Client: My target is a YfiH family protein, with this sequence: MSKLLFHKQLGDYSFEVYDDRPNFDVVQVNQIHSDIVIKSHQASLDCDADGIYTTNLETPLAIRTADCLPVILIGRNGVANIHAGWRGVQSKIVQSHELKELDAYLAFIGPHIRVKNYEVGEDFKKNFPHSSHFEGVNFNMEAEIIDQLRNHYHNIEIQTCDICTFENEEFNSYRRNKTEKRNWNIIKRI

My starting design is a 66-residue minibinder: METPRERRAREMFDELFRLLRRRGGRRSPAFQALARQYYEEFVEKGEAVEDDEDGADLIRLVKRAR

A model of the two together, with the target as the first chain:
Amino acid sequence: MSKLLFHKQLGDYSFEVYDDRPNFDVVQVNQIHSDIVIKSHQASLDCDADGIYTTNLETPLAIRTADCLPVILIGRNGVANIHAGWRGVQSKIVQSHELKELDAYLAFIGPHIRVKNYEVGEDFKKNFPHSSHFEGVNFNMEAEIIDQLRNHYHNIEIQTCDICTFENEEFNSYRRNKTEKRNWNIIKRI
Amino acid sequence: METPRERRAREMFDELFRLLRRRGGRRSPAFQALARQYYEEFVEKGEAVEDDEDGADLIRLVKRAR
């Protein structure tokens, strides 16, 4: 049975993280580390995408992670759940034009690997040649995506949590032990 | 410093992700051919590129391309 690891109320929505697939139906996609977002009613495991959005949330939206960033967008017209690993950050998935429909005013960044534990090789810096978010050989994906959100959305409020999936052993972390397990990041209507 | 074989693996790995984001995605003939080659040459031999979740997810995707 899956365990609820984290909960945050975001207006009329609940953000929840489970250590395994929850026992209710969810909308999900085949995550390929892209910048592709798709509308919920068109989404399935046959669809290659890394974000799901809707103007009318019915079935909860699921994004699976094990150190990558889960980003929730709350807008006046709807909601999105987004998977952002470093390739998604590089390709600026949170700035995808489809997300404009939401009129987003709040972004919540859920549990992920934090900069202290995200050591990358020197060669990795070529993927972000203009970023100021390297701390030695460690990359701050959270800071990078926060800049992308601020540069794209007018006056968006950004909230994060202080949970590192690598450090908190209740969460699944690929970098910690190469697990096949995933954290299930869920956005649902209250 | 990476060896020539490691560079070849990384170049194929990076190209596979590039192809995933193009028209046709994982169903394109280019992706299918390169995925089979990467799987047979590196994944089967335990020499897959290590890149956190990206590496693990690509292994899953190239297995499905077979």
């Amino acid at each position: 049975m899956s365990k609820l690891l984290f909960h945050k109320q975001l207006g009329d929505y609940s953000f929840e993280v489970y250590d395994d697939r929850p026992n209710f139906d969810v909308v999900q996609v085949n995550q390929i580390h892209s910048d592709i977002v798709i509308k919920s009613h068109q989404a399935s495991l046959d669809c290659d995408a890394d974000g799901i959005y809707t103007t009318n949330l019915e079935t909860p939206l699921a994004i699976r992670t094990a150190d990558c960033l889960p980003v929730i967008l709350i807008g006046r017209n709807g909601v999105a759940n987004i998977h952002a690993g470093w390739r998604g950050v590089q390709s600026k998935i949170v700035q995808s034009h489809e997300l404009k429909e939401l009129d987003a005013y709040l972004a919540f960044i859920g549990p992920h690997i934090r900069v202290k534990n995200y050591e990358v090789g020197e060669d990795f810096k070529k993927n972000f040649p203009h970023s100021s978010h390297f701390e030695g050989v460690n990359f701050n994906m959270e800071a990078e995506i926060i800049d992308q959100l601020r540069n794209h959305y007018h006056n968006i409020e950004i909230q994060t949590c202080d949970i590192c999936t690598f450090e908190n052993e209740e969460f699944n972390s690929y970098r910690r032990n190469k697990t096949e397990k995933r954290n299930w990041n869920i956005i649902k209507r209250i | 410093m990476e060896t020539p074989r490691e560079r070849r693996a990384r170049e194929m790995f990076d190209e596979l992700f590039r192809l995933l984001r193009r028209r046709g995605g994982r169903r394109s003939p280019a992706f299918q051919a390169l995925a089979r080659q990467y799987y047979e040459e590196f994944v089967e031999k335990g020499e897959a590129v290590e890149d956190d979740e990206d590496g693990a997810d690509l292994i899953r995707l190239v297995k499905r391309a077979r």

How does it sit on the target?

Consultant: All the structures and binding outcomes we discuss are computed, not measured. On the binder's first helix, Asp14 pairs with target Arg87, Phe17 rests against His33 and Arg87, Leu20 against Ile32, and Arg21 against Ser34. An acidic binder loop, Glu50 to Asp52, meets target Lys178, Arg87 and Arg175. On the third helix, Glu53 hydrogen-bonds to the target backbone from Ala66 to Cys68, while Asp54 and Asp57 both engage target His33.

Client: The first trial is Arg26Asn. This binder loop arginine forms a salt bridge with target Asp48. Does the variant gain or lose affinity?

Consultant: It is predicted to lose affinity. Asparagine only grazes target Asn30, Ile32 and Asp48, and binder Asp14 and Arg21 lose their contacts too. A short, neutral side chain probably cannot replace the charge pair. The starting design remains the current lead.

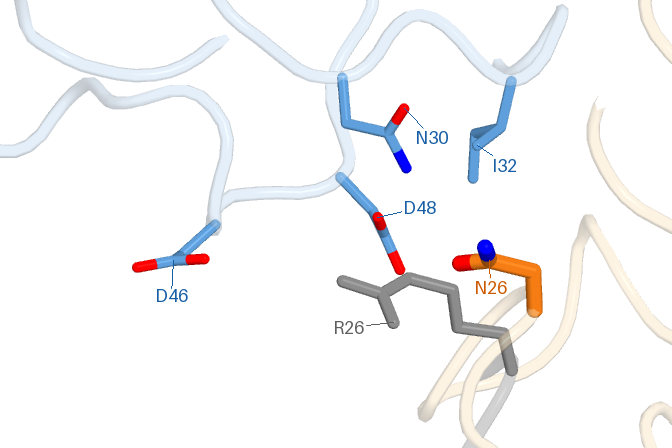
Arg26Asn near target Asn30, Ile32 and Asp48, with the old side chain gray, the new one orange and target residues blue. The close-ups each come from a single predicted structure, whose polar contacts are dashed; the discussion ignores those that don't recur across predictions.

Client: Binder Arg60, on the third helix, has no lasting target contact. How would Arg60Gln change the interaction?

Consultant: It would strengthen it, by prediction, so Arg60Gln joins the current lead. Glutamine finds no lasting partner either, and the contacts don't explain the gain.

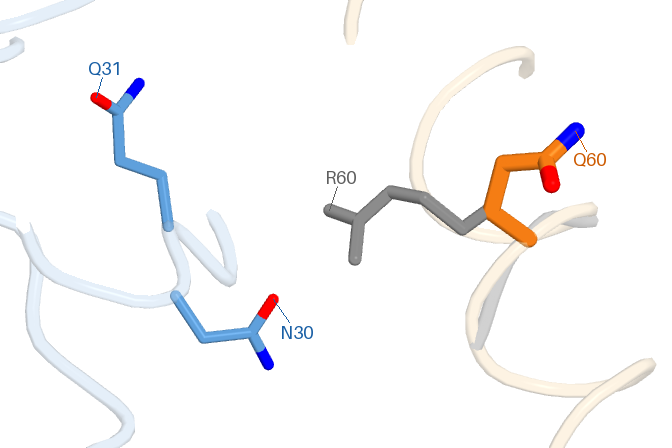
Arg60Gln with target Asn30 and Gln31.

Client: Binder Ala56, on the same helix, lies against target Tyr174. Would swapping the current lead for the Ala56Glu variant improve our hit?

Consultant: No, a predicted setback. Glutamate still touches Tyr174 but sits close to target Glu180, where like charges may repel. Binder Glu53 also loses its contacts with target His33 and His83.

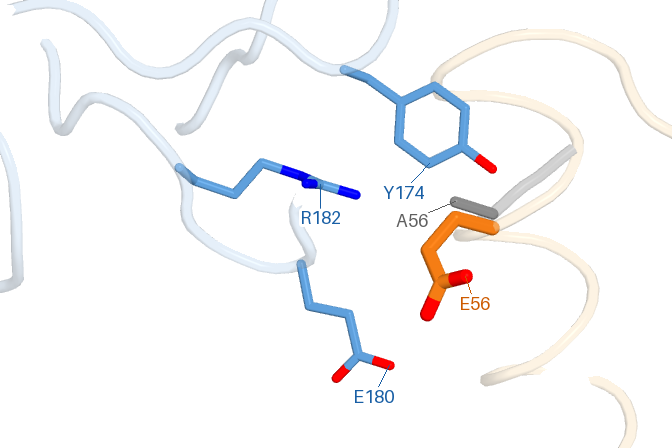
Ala56Glu with target Tyr174, Glu180 and Arg182.

Client: In the current lead, third-helix Asp54 hydrogen-bonds to target His33 and forms a salt bridge with Arg87. Explain whether Asp54Glu gains or loses affinity.

Consultant: It loses predicted affinity. Glutamate keeps the salt bridge but hydrogen-bonds to target Trp86 instead of His33, while binder Asp51 loses its hold on Trp86 and Arg87. The charge is unchanged, so the extra length is the likely problem.

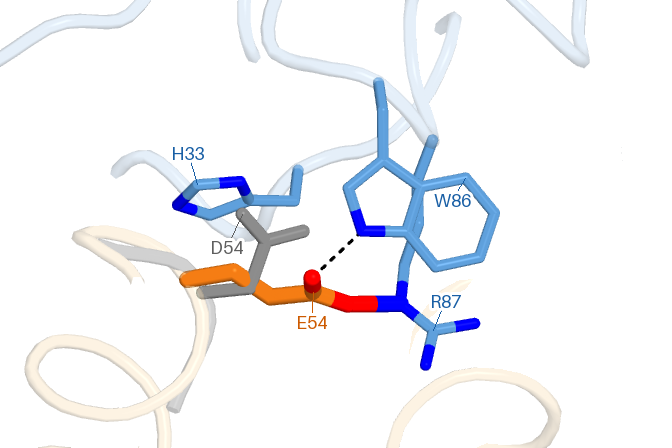
Asp54Glu with target His33, Trp86 and Arg87.

Client: Binder Asp51, in the loop, has that hydrogen bond to target Trp86 and a salt bridge with Arg87. How would Asp51Pro change the interaction?

Consultant: It is expected to weaken it greatly. Proline lies against target Tyr174, and binder Asp52 leaves target Arg175 for Trp86 and Arg87. Binder Glu53 loses some packing and ends up near the like charge of target Asp67. Proline's constrained backbone seems to pull the acidic stretch out of register.

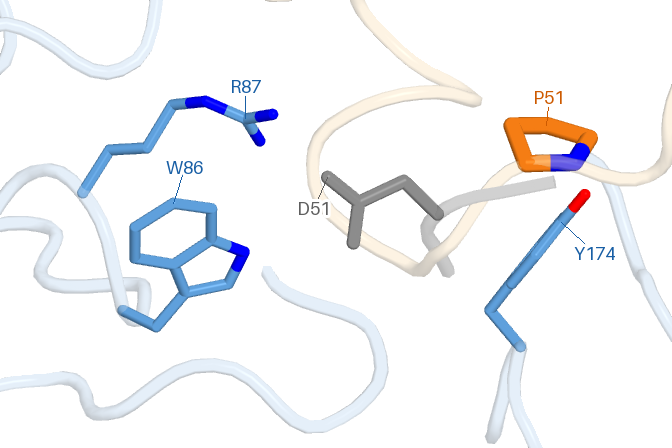
Asp51Pro with target Trp86, Arg87 and Tyr174.

Client: Its loop neighbor Asp52 pairs with target Arg175. Would moving to Asp52Trp improve our hit?

Consultant: No, the prediction is a large setback. Tryptophan lies against target Tyr118, Val120 and Arg175, but the salt bridge is gone, and binder Asp51 shifts from target Trp86 and Arg87 to Lys178. Added surface apparently cannot make up for the lost charge and rearranged loop contacts.

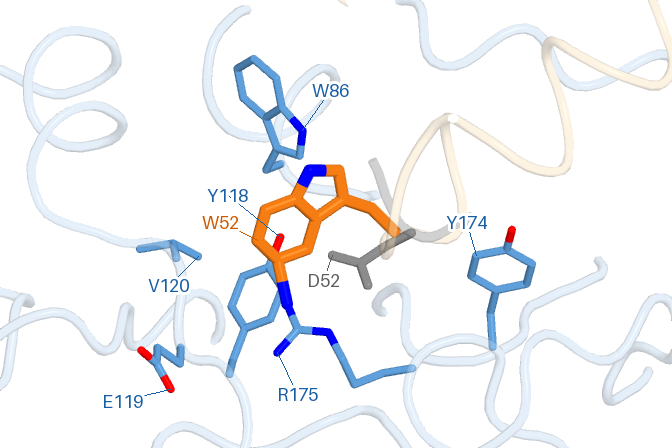
Asp52Trp with target Tyr118, Val120 and Arg175.

Client: Asp54Tyr replaces the binder aspartate linking target His33 and Arg87. Does affinity rise or fall?

Consultant: Computed affinity falls. The ring touches both residues without the hydrogen bond or salt bridge. Binder Asp14 also loses target Arg87, and binder Leu61 loses target Ile32. A bulky, neutral group probably suits this polar spot poorly.

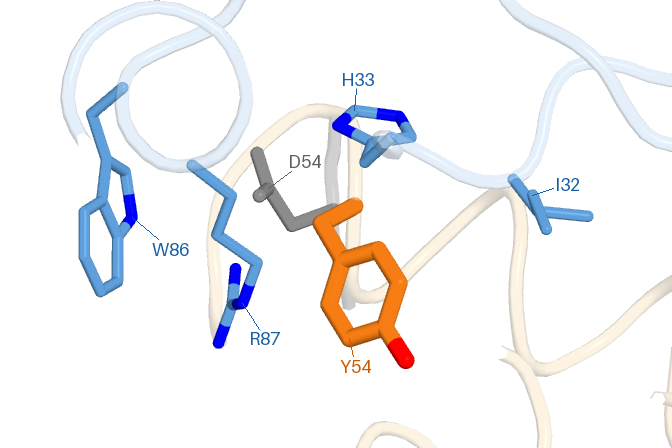
Asp54Tyr with target Ile32, His33, Trp86 and Arg87.

Client: Binder Phe17, on the first helix, rests against target His33 and Arg87. What would Phe17Tyr do to the interaction?

Consultant: It would weaken it, as modelled. Tyrosine keeps both contacts, though binder Glu53 loses its hydrogen bond to target His83. The added hydroxyl may be awkward to accommodate, but the local contacts show no clear cause.

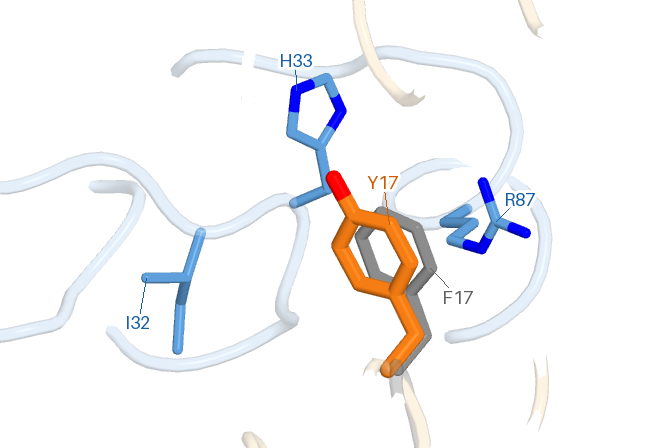
Phe17Tyr with target Ile32, His33 and Arg87.

Client: One turn along, binder Leu20 sits against target Ile32. Would Leu20Ala be an improvement on the current lead?

Consultant: No, a major predicted setback. Alanine hardly reaches Ile32, and a new hydrogen bond from binder Asp52 to target Tyr118 does not compensate. This suggests that leucine's hydrophobic contact is an important anchor.

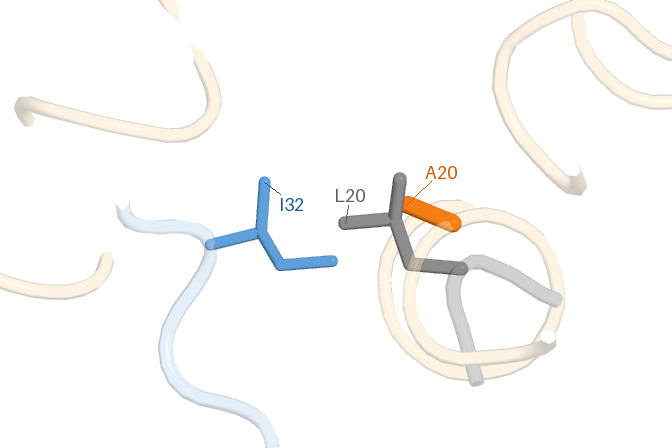
Leu20Ala with target Ile32.

Client: Binder Phe13, also on the first helix, only brushes target Arg87. Does Phe13Glu gain or lose affinity?

Consultant: It gains predicted affinity and is carried forward alongside Arg60Gln. Glutamate has no persistent target contact. Binder Asp54 gains a hydrogen bond to target Trp86, while binder Asp51 loses Trp86 and Arg87, and binder Glu50 loses its salt bridge with target Lys178. Negative charge in the vicinity of Arg87 might help, but the contacts don't settle it.

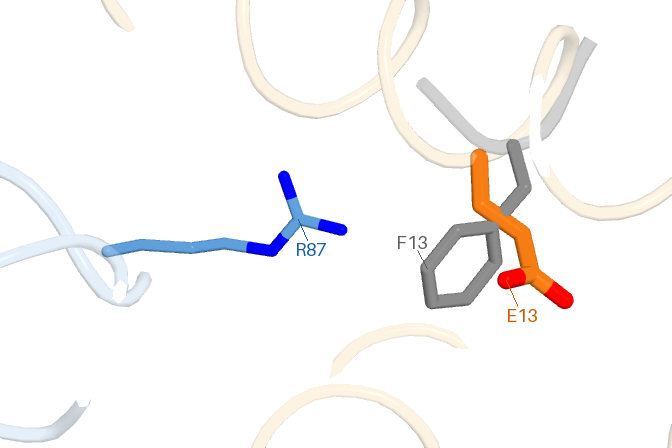
Phe13Glu with target Arg87.

Client: Ala56Met replaces the binder alanine against target Tyr174. Would that substitution improve our hit?

Consultant: No, it is modelled as a setback. Methionine touches the same tyrosine and finds no further partner, although binder Asp52 and Glu53 gain hydrogen bonds. Since glutamate also fares worse here, size may matter as well as charge.

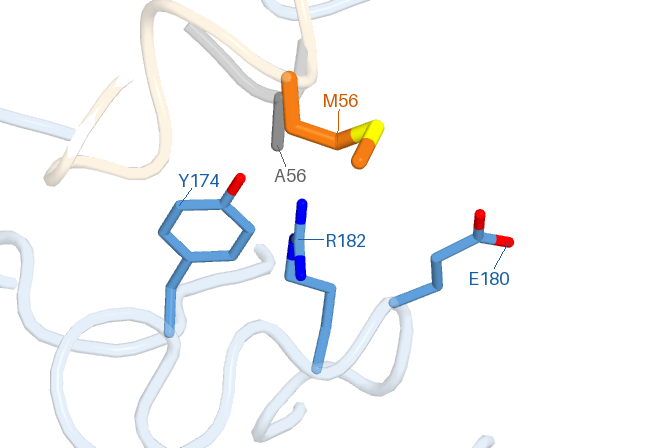
Ala56Met with target Tyr174, Glu180 and Arg182.

Client: Binder Asp54 now touches target His33, hydrogen-bonds to Trp86 and pairs with Arg87. Explain whether Asp54His gains or loses affinity.

Consultant: It is predicted to lose affinity. Histidine touches all of them and keeps the hydrogen bond, but lacks the salt bridge. Together with glutamate and tyrosine, this points to a need for both negative charge and short reach.

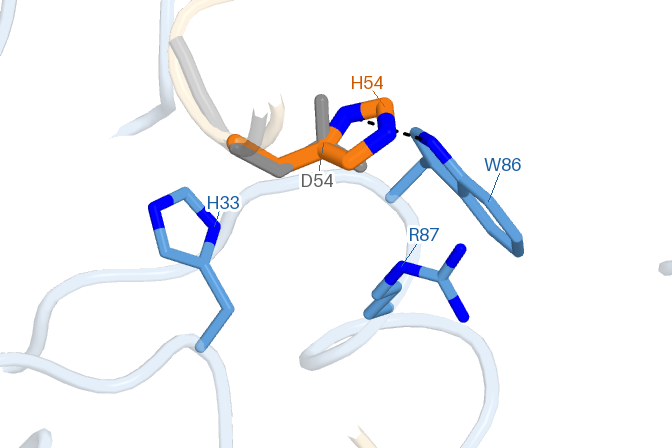
Asp54His with target His33, Trp86 and Arg87.

Client: How would Leu20Lys, replacing the binder leucine against target Ile32, change the interaction?

Consultant: It would weaken it sharply, by prediction. The variant has no reliable pose, so I can't describe new contacts. Lysine offers the length that alanine lacks, but its charge is presumably a poor match for isoleucine.

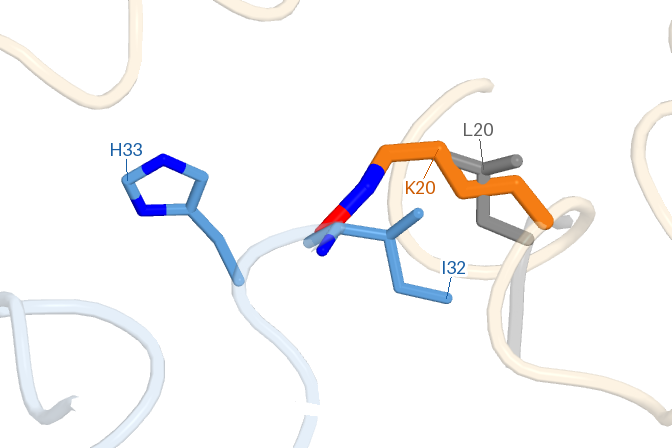
Leu20Lys with target Ile32 and His33.

Client: Phe17Leu replaces the binder ring lying against target His33 and Arg87. Would it improve on the current lead?

Consultant: No, a large setback is expected, and the placement is too uncertain to read contacts from. A flat aromatic ring plausibly fits against histidine and arginine better than branched leucine does, which would also explain why tyrosine costs less.

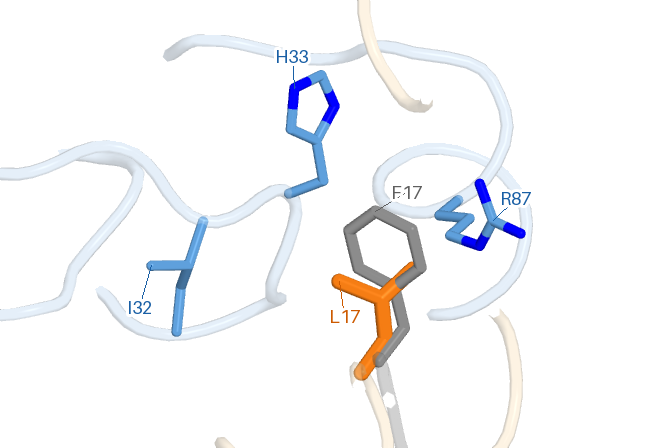
Phe17Leu with target Ile32, His33 and Arg87.

Client: Binder Glu50, in the loop, now only skims target Tyr174 and Lys178. How would Glu50Pro change the interaction?

Consultant: It is predicted to strengthen it, and Glu50Pro is kept. Position 50 makes backbone hydrogen bonds with Tyr174 and Lys178, and binder Asp52 gains packing and a hydrogen bond with target Tyr118. Proline may hold the loop in a suitable shape, at the price of a side chain that was doing little.

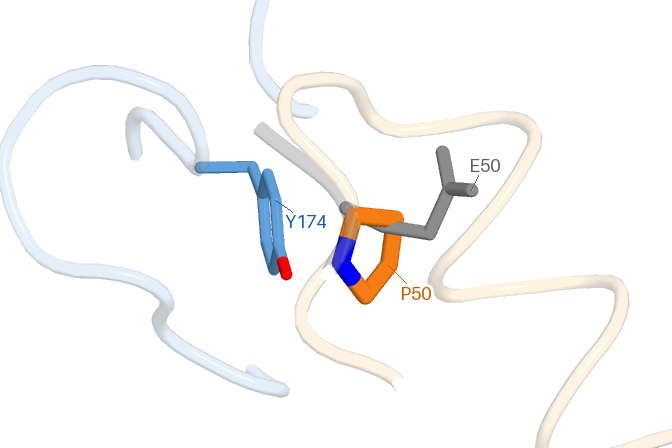
Glu50Pro with target Tyr174.

Client: Which design is best overall?

Consultant: Phe13Glu/Glu50Pro/Arg60Gln, which is predicted to bind far better than the start and has a confidently modelled interface. Its sequence is: METPRERRAREMEDELFRLLRRRGGRRSPAFQALARQYYEEFVEKGEAVPDDEDGADLIQLVKRAR

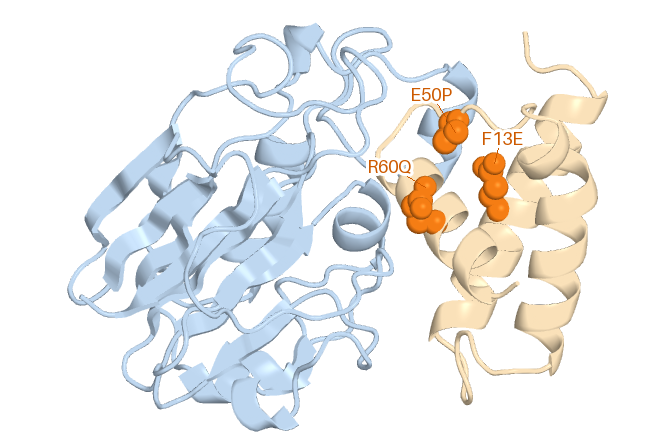
The final complex, with the target pale blue, the binder pale orange and side chains that differ from the start as orange spheres.

Client: So what does this target want from a binder?

Consultant: The predictions favor hydrophobic anchors beside a precisely placed acidic stretch. On the binder's first helix, that means leucine at 20 against target Ile32, and phenylalanine at 17 against target His33 and Arg87. They favor binder Asp52 for target Arg175, short Asp54 for Arg87, Arg26 for target Asp48, and small Ala56 against target Tyr174. Binder Glu53 bonds to the target backbone and His83, and binder Asp57 to target His33 and Arg182, though no trial substitutes either.

The predicted gains come at binder positions with little or no direct contact beforehand: glutamate at 13, proline at 50 and glutamine at 60. Proline's benefit depends on position, since aspartate is much preferred at 51. The predictions also argue against shrinking or charging Leu20, removing or hydroxylating the Phe17 ring, enlarging Ala56, lengthening Asp54, or giving up the salt bridges at 26, 52 and 54.